Interviewer: What is the target?

Designer: It is the S subunit of a restriction endonuclease from Mycoplasmopsis felis, or possibly one domain of it.

Interviewer: The binder is a nanobody, numbered sequentially along its chain.

Target: MKKVLVPRVRFKGFDEVWEQDNIGEVFELTRGEVLSQRKIRNKKMGEYIYPVFSSQTLNNGLLGFYNNFLFKNSITWTTDGANAGTVLYRDGLFYATNVCGVMLQKTSIKPSSYFAHEINVKVKRHVIKAGNPKLMINVLREVLINFSKNKLLSFPVKEKNKRFRP

Starting design: DVQLQASGGGSVQAGGSLRLSCVASQNSSIIENAGWYRQVPGSQRERVALIGTKTTDYAGSVEGRFTISRDNAKNSIYLQMNNLKPEDSAVYYCRAIDDGIYWGQGTQVTVSS

The predicted pose of the binder on its target:
Amino acid sequence: MKKVLVPRVRFKGFDEVWEQDNIGEVFELTRGEVLSQRKIRNKKMGEYIYPVFSSQTLNNGLLGFYNNFLFKNSITWTTDGANAGTVLYRDGLFYATNVCGVMLQKTSIKPSSYFAHEINVKVKRHVIKAGNPKLMINVLREVLINFSKNKLLSFPVKEKNKRFRP
Amino acid sequence: DVQLQASGGGSVQAGGSLRLSCVASQNSSIIENAGWYRQVPGSQRERVALIGTKTTDYAGSVEGRFTISRDNAKNSIYLQMNNLKPEDSAVYYCRAIDDGIYWGQGTQVTVSS
Repeated sequence: MKKVLVPRVRFKGFDEVWEQDNIGEVFELTRGEVLSQRKIRNKKMGEYIYPVFSSQTLNNGLLGFYNNFLFKNSITWTTDGANAGTVLYRDGLFYATNVCGVMLQKTSIKPSSYFAHEINVKVKRHVIKAGNPKLMINVLREVLINFSKNKLLSFPVKEKNKRFRP
Repeated sequence: DVQLQASGGGSVQAGGSLRLSCVASQNSSIIENAGWYRQVPGSQRERVALIGTKTTDYAGSVEGRFTISRDNAKNSIYLQMNNLKPEDSAVYYCRAIDDGIYWGQGTQVTVSS
């Protein structure tokens, strides 16, 4: 575990300690599974209620709906294509195709829209542009992110964030 | 045709535990998308727990108390129910989905105060 100590949180009303580590130490990095387009529905119907995410970014990455799921409450990233390195948080149960990367909870640090945004910003410079653009998992794993191990002291974040002024 | 057989229901006092079992009559692939639901008379059947190939999901009312699991060798799914409450009293049904929807026959769970 690489740890670069970040100063204690400097915001009044919060007592947080910030740390830094590689994405691969914080989250488990994996991929979705192959799914034929003909098995996907354009809208929710019957048991087809789980969103499917793939390599595209149109419609916030939503490809359609399926009757099965692979993951929940996790961060996705596009591995290939013109918009490789698009990182988004997915709330609830979802399916991801084999060209969609997924960051799963591995430690006490939960995937969130906070981390998805930070990672989205940081990974753009690591996308290989030659030919079909790609974000390599071995490169992504080494990207540094900041996090608070004292999240419990600042929860619920929305109520305490009303006093939060940078 | 696939048949699901649920068992393990019974009566228990509040704070007790039960383990439900659901056995599929065919190979394990049908239990890759499975779950437990429950129903009290006069109410809609509600989701309790789901199990997929890579993750599980629980209703908020049972999270931390119930655990869904799968044994592919026995072609079975289970629901371990701990710290049972009277509100958990219901008929519990297992369900599996592949090309169609398959339901078990249900097993009664009764939790007394």

Where does it sit?

Designer: Its CDR2 lies against target residues Phe69 to Lys72, with Glu33 and Leu93 nearby. CDR1 meets the target loop at Asn67 and Asn68, and CDR3 reaches Asn67 and Glu47. The structures are computed, and every effect on binding comes from a calculation rather than an experiment.

Interviewer: The first step is T55L. In CDR2, Thr55 rests on the target's Phe69 and Phe71. What happens?

Designer: The design is predicted to bind worse. Leucine adds contacts with target Leu70 and Lys72, but the binder's Thr56 loses its backbone hydrogen bond to Lys72. The larger side chain may push the backbones out of alignment.

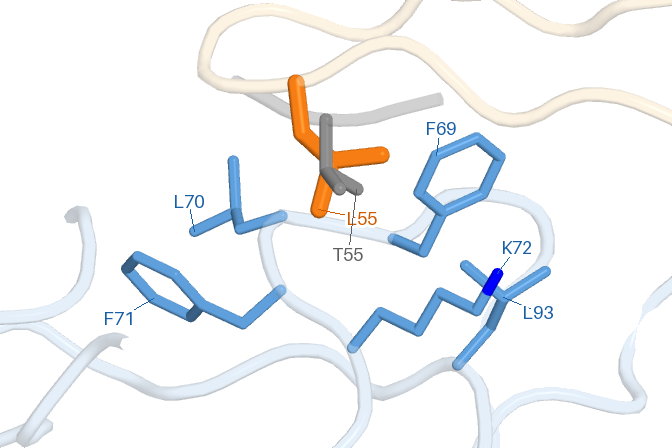
T55L beside target Phe69, Phe71 and Lys72, with the old side chain gray, the new one orange and target residues blue. Each close-up shows one of several predicted models, with close polar atoms joined by dashes; a bond that most other predictions lack is treated as absent in the text.

Interviewer: What about T55N with I101E? Thr55 touches those phenylalanines, and Ile101 in CDR3 lies against target Glu47.

Designer: Predicted affinity decreases. Asn55 leaves both rings for Lys72, and Glu101 puts a negative charge near Glu47. Lost packing or repulsion could each contribute.

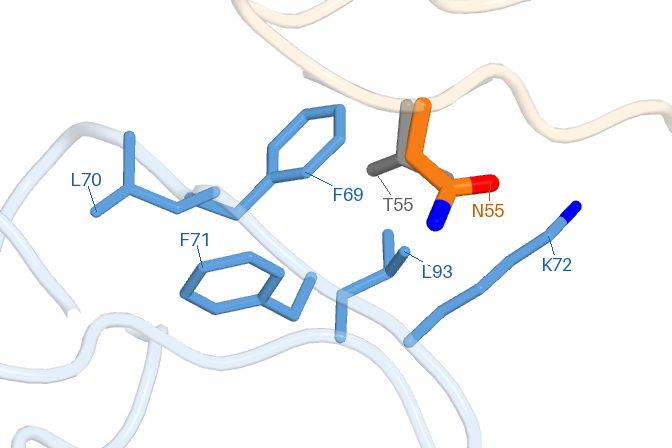
T55N with target Phe69, Phe71 and Lys72.

Interviewer: Next come N33R and L50W. The binder's Asn33, in CDR1, hydrogen-bonds to the backbone of target Asn67 and touches Asn68. Its Leu50, in CDR2, meets Phe69.

Designer: The pair is far less likely to bind, by the model, and no reliable complex emerges. Both replacements are bulky, so crowding is plausible, but I can't separate their effects.

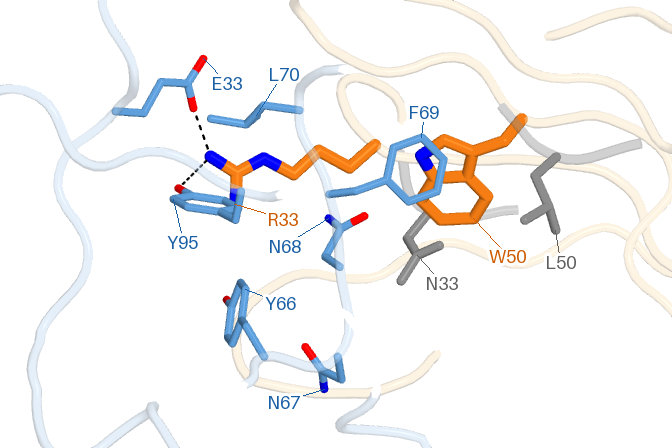
N33R and L50W near target Asn67, Asn68 and Phe69.

Interviewer: And N33D alone, at that same contact with Asn67 and Asn68?

Designer: It is computed to be strongly unfavorable, again without a dependable pose. Aspartate is about the size of asparagine, but it is charged and its side chain cannot donate a hydrogen bond. That suggests the target backbone needs the amide as a donor.

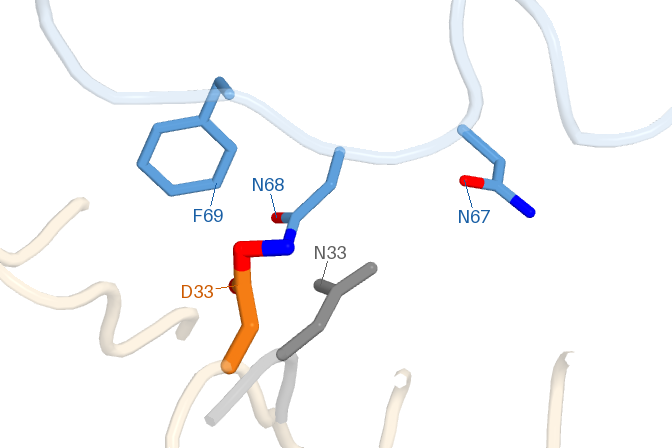
N33D with target Asn67, Asn68 and Phe69.

Interviewer: How do L50I and I97S fare? Leu50 touches target Phe69, and Ile97 in CDR3 touches Glu47.

Designer: They are predicted to bind worse. Ile50 keeps Phe69 and adds Leu93, while Ser97 only grazes Asn67 and Asn68. The binder's Asp99 gains a salt bridge to target Lys39, but its Lys54 loses Leu70 and its Asp57 loses Leu93. The gains apparently don't repay the lost packing.

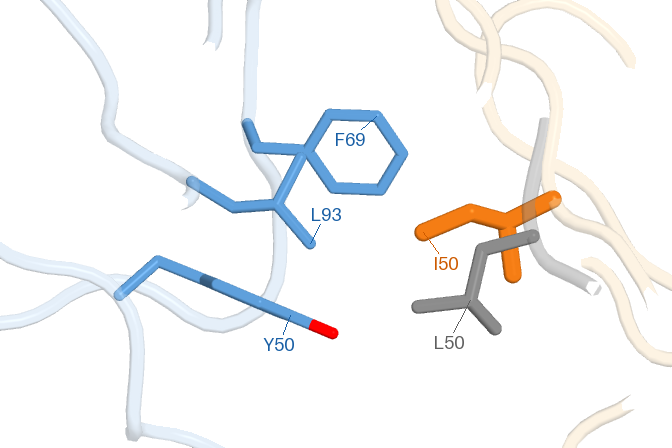
L50I with target Tyr50, Phe69 and Leu93.

Interviewer: Take T55E with I97Y, replacing the threonine on the two rings and the isoleucine on Glu47.

Designer: That design is less likely to bind, by the model. Glu55 keeps both rings and reaches Lys72, and Tyr97 keeps Glu47 and hydrogen-bonds to Asn67. However, the binder's Lys54 stops packing against target Glu33. A charge against aromatic rings may also be costly, though the contacts don't settle the cause.

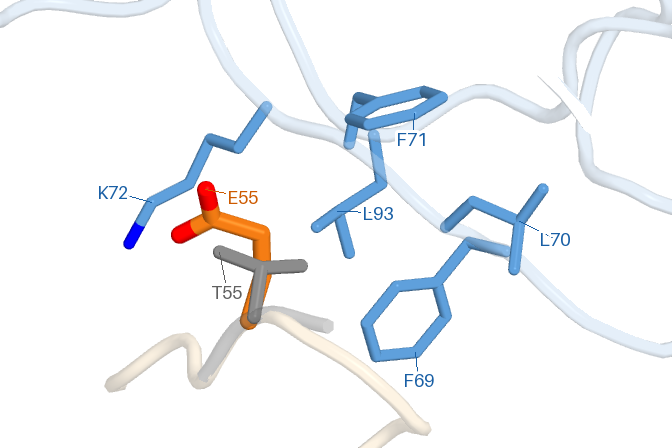
T55E with target Phe69, Phe71 and Lys72.

Interviewer: Now N33L and K54M. Asn33 holds the Asn67 backbone. Lys54, in CDR2, forms a salt bridge with target Glu33 and lies along Leu70 and Phe71.

Designer: Predicted affinity falls sharply, and the model cannot place the binder with confidence. These nonpolar side chains can supply neither the hydrogen bond nor the salt bridge, and either loss might matter.

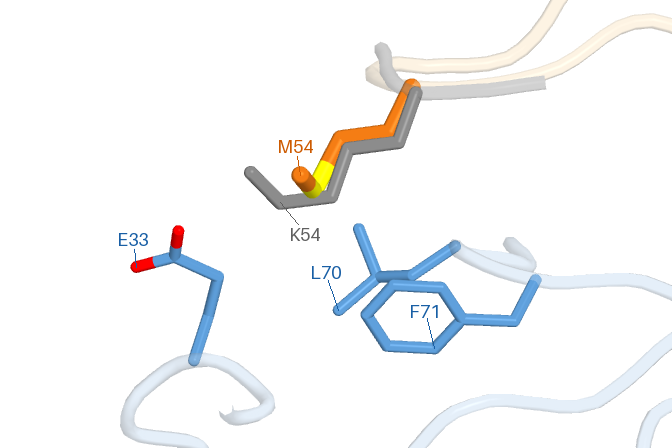
K54M with target Glu33, Leu70 and Phe71.

Interviewer: What of G52Y with I97R? Gly52 in CDR2 just brushes target Phe69, and Ile97 rests on Glu47.

Designer: The combination is computed to be highly unfavorable, with no trustworthy pose. Arginine might seem a match for Glu47, but there may be no room for tyrosine in glycine's place. Neither change is isolated here.

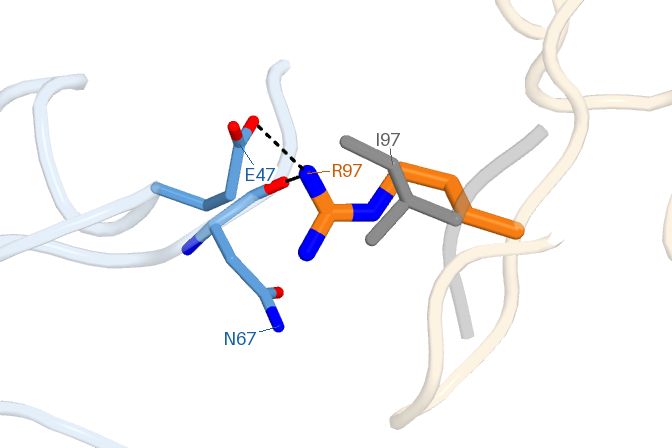
I97R with target Glu47 and Asn67.

Interviewer: And I97A by itself, shortening that side chain on Glu47?

Designer: It is predicted to bind worse. Alanine makes no lasting target contact, so isoleucine's packing seems useful. The starting design is still the current lead.

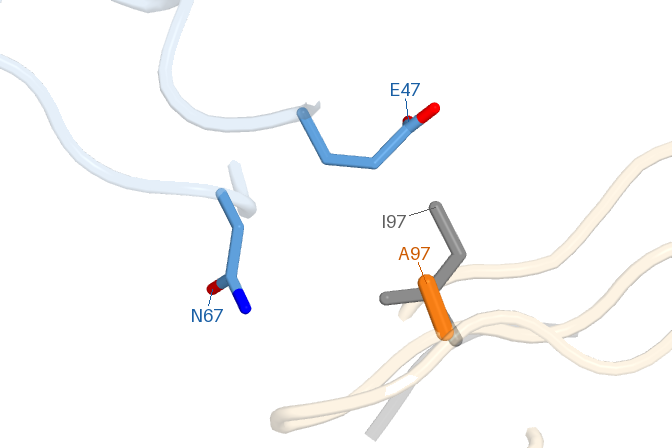
I97A with target Glu47 and Asn67.

Interviewer: Then E32N, in CDR1, where Glu32 has no consistent contact with the target?

Designer: Predicted affinity increases, and this becomes the current lead. Asn32 has no consistent contact either, so the contacts don't explain the gain. Removing a negative charge could act indirectly.

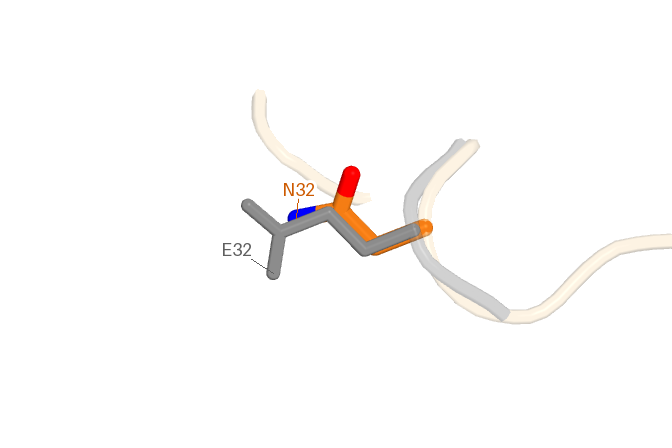
E32N, with no target residue close enough to be drawn.

Interviewer: On that lead, what do I31L and T55N do? Ile31 in CDR1 makes no stable target contact, and Thr55 sits on both rings.

Designer: The result is much less likely to bind, by the model. Leu31 also stays off the target, while Asn55 touches Phe69 and Lys72 but loses Phe71. That loss may contribute, as might an altered CDR1 shape.

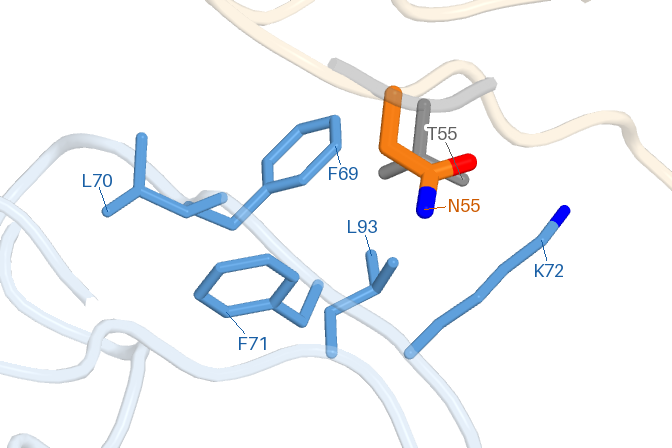
T55N beside target Phe69, Phe71 and Lys72.

Interviewer: Consider K54R with I101L. Lys54 pairs with target Glu33 and touches Leu70 and Phe71, while Ile101 touches Glu47.

Designer: This is predicted to bind better, and both changes join the current lead. Arg54 keeps lysine's contacts and adds hydrogen bonds to target Thr30 and the Arg31 backbone. Leu101 still rests on Glu47. Arginine's extra donors are a plausible reason, though leucine may share the credit.

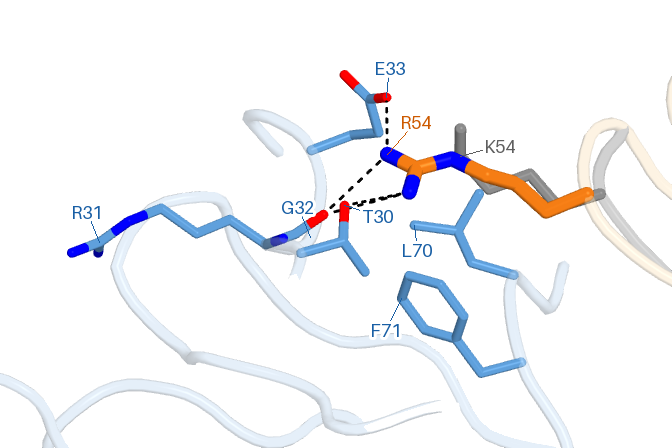
K54R with target Thr30, Arg31, Glu33, Leu70 and Phe71.

Interviewer: What about N33D with L101E? Asn33 now hydrogen-bonds to both Asn68 and the Asn67 backbone, and Leu101 lies on Glu47.

Designer: Predicted affinity drops steeply. Asp33 still touches Asn68 but loses both hydrogen bonds. Glu101 sits against the like-charged Glu47, and the binder's Ile97 loses its contact there. This fits the earlier result for N33D, perhaps with repulsion added.

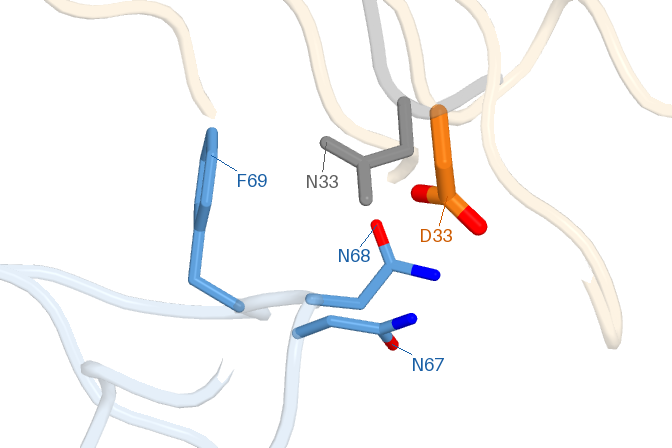
N33D beside target Asn67, Asn68 and Phe69.

Interviewer: How about G52N and L101F, where glycine skims Phe69 and leucine meets Glu47?

Designer: Together they are computed to be very unfavorable. Asn52 packs against Phe69 and hydrogen-bonds to the backbone of Phe69 and Leu70, and Ile97 gains contact with Asn68. But Phe101 has no lasting target contact, Asn33 loses the Asn67 backbone, and Arg54 loses its bond to Thr30 and its salt bridge to Glu33. The new contacts seem to come at the expense of established ones.

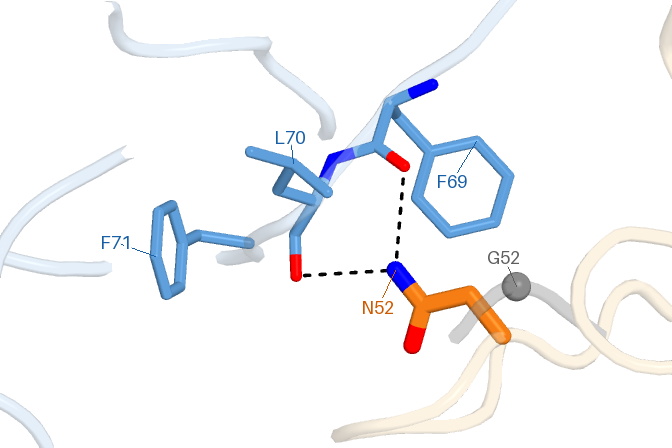
G52N with target Phe69, Leu70 and Phe71.

Interviewer: And N33K with G52A, replacing the amide bonded to Asn67 and Asn68 and the glycine beside Phe69?

Designer: The design is predicted to bind far worse, and its placement is uncertain. Lysine can donate hydrogen bonds, but is probably too long here. Alanine's own effect remains unknown.

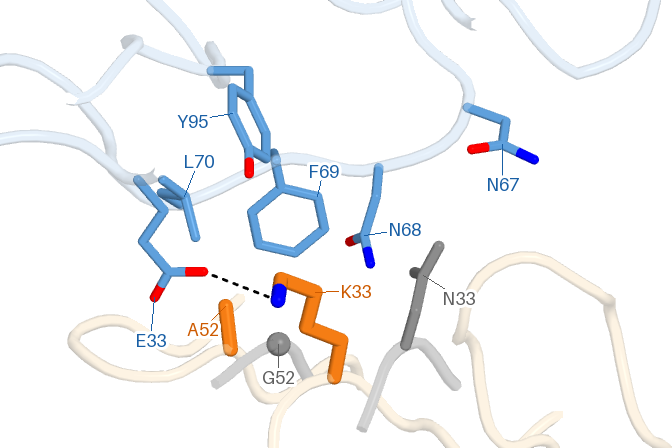
N33K and G52A near target Asn67, Asn68, Phe69 and Leu70.

Interviewer: Next are T53R and R95K. Thr53 in CDR2 hardly reaches target Leu70, and the binder's Arg95 in CDR3 forms a salt bridge with Glu47.

Designer: This pair is more likely to bind, by the model, so both enter the current lead. Arg53 lies against Leu70 and gives target Glu33 a second salt bridge, while Lys95 preserves the one to Glu47. The added charge pair may explain the gain, but the two changes aren't separated.

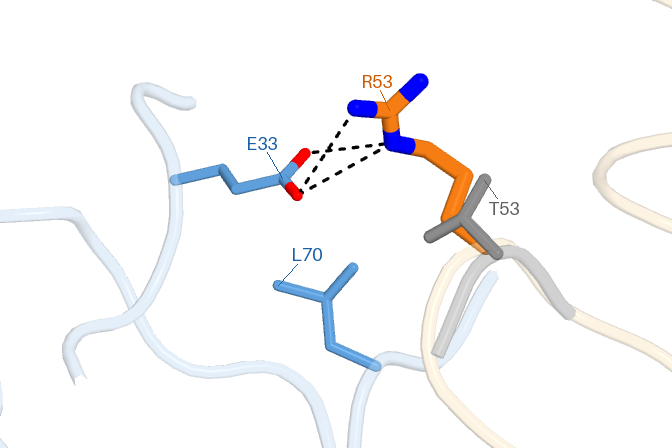
T53R with target Glu33 and Leu70.

Interviewer: What do L50Y and D98Q do? Leu50 rests on Phe69, and Asp98 in CDR3 by now only grazes Asn67.

Designer: Predicted affinity decreases greatly. The binder's Tyr50 keeps Phe69 and hydrogen-bonds to Asn68, while Gln98 brushes target Tyr66. Asp99 gains a salt bridge to Lys39. Asn33 gains a bond to Asn68 but loses the Asn67 backbone, and Ile97 loses Glu47. The bulkier ring may shift the binder off those contacts, though Gln98 could contribute.

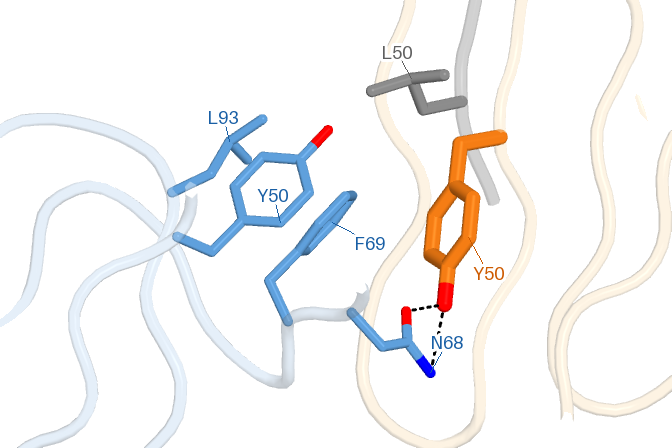
L50Y with target Tyr50, Asn68, Phe69 and Leu93.

Interviewer: Which design is best overall?

Designer: The one carrying E32N, T53R, K54R, R95K and I101L. It is predicted to bind far better than the start, and its modelled interface is confident.

Final design: DVQLQASGGGSVQAGGSLRLSCVASQNSSIINNAGWYRQVPGSQRERVALIGRRTTDYAGSVEGRFTISRDNAKNSIYLQMNNLKPEDSAVYYCKAIDDGLYWGQGTQVTVSS

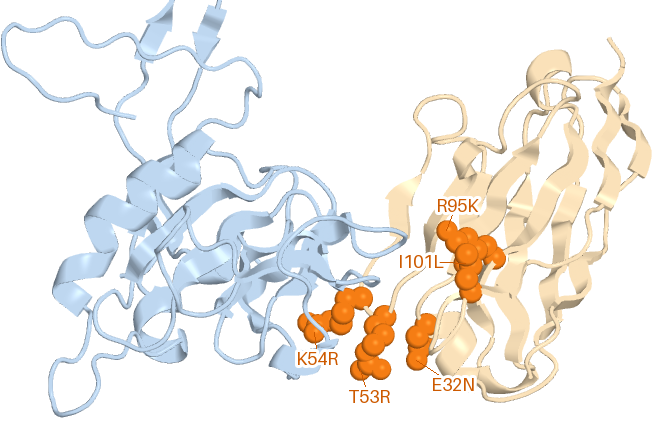
The final complex, with the target pale blue, the binder pale orange and side chains that differ from the start as orange spheres.

Interviewer: So what does this target want from a binder?

Designer: The predictions favor asparagine at binder position 33, bonded to the target's Asn67 backbone, and prefer asparagine to glutamate next door at 32. In CDR2, they favor arginines at 53 and 54 around target Glu33, with Leu50 and a compact Thr55 against the aromatic patch. Thr56 and Asp57 hold target Lys72 through a backbone hydrogen bond and a salt bridge. Around target Glu47, they favor a positive charge at binder position 95 and aliphatic side chains at 97 and 101.

They argue against replacing Asn33 or Thr55, or shrinking Ile97. On evidence from paired changes only, they also discourage large rings at 50, side chains at 52 and an acid at 101. Throughout, keep the existing hydrogen bonds to the target's backbone, since extra contacts elsewhere don't make up for losing them in these predictions.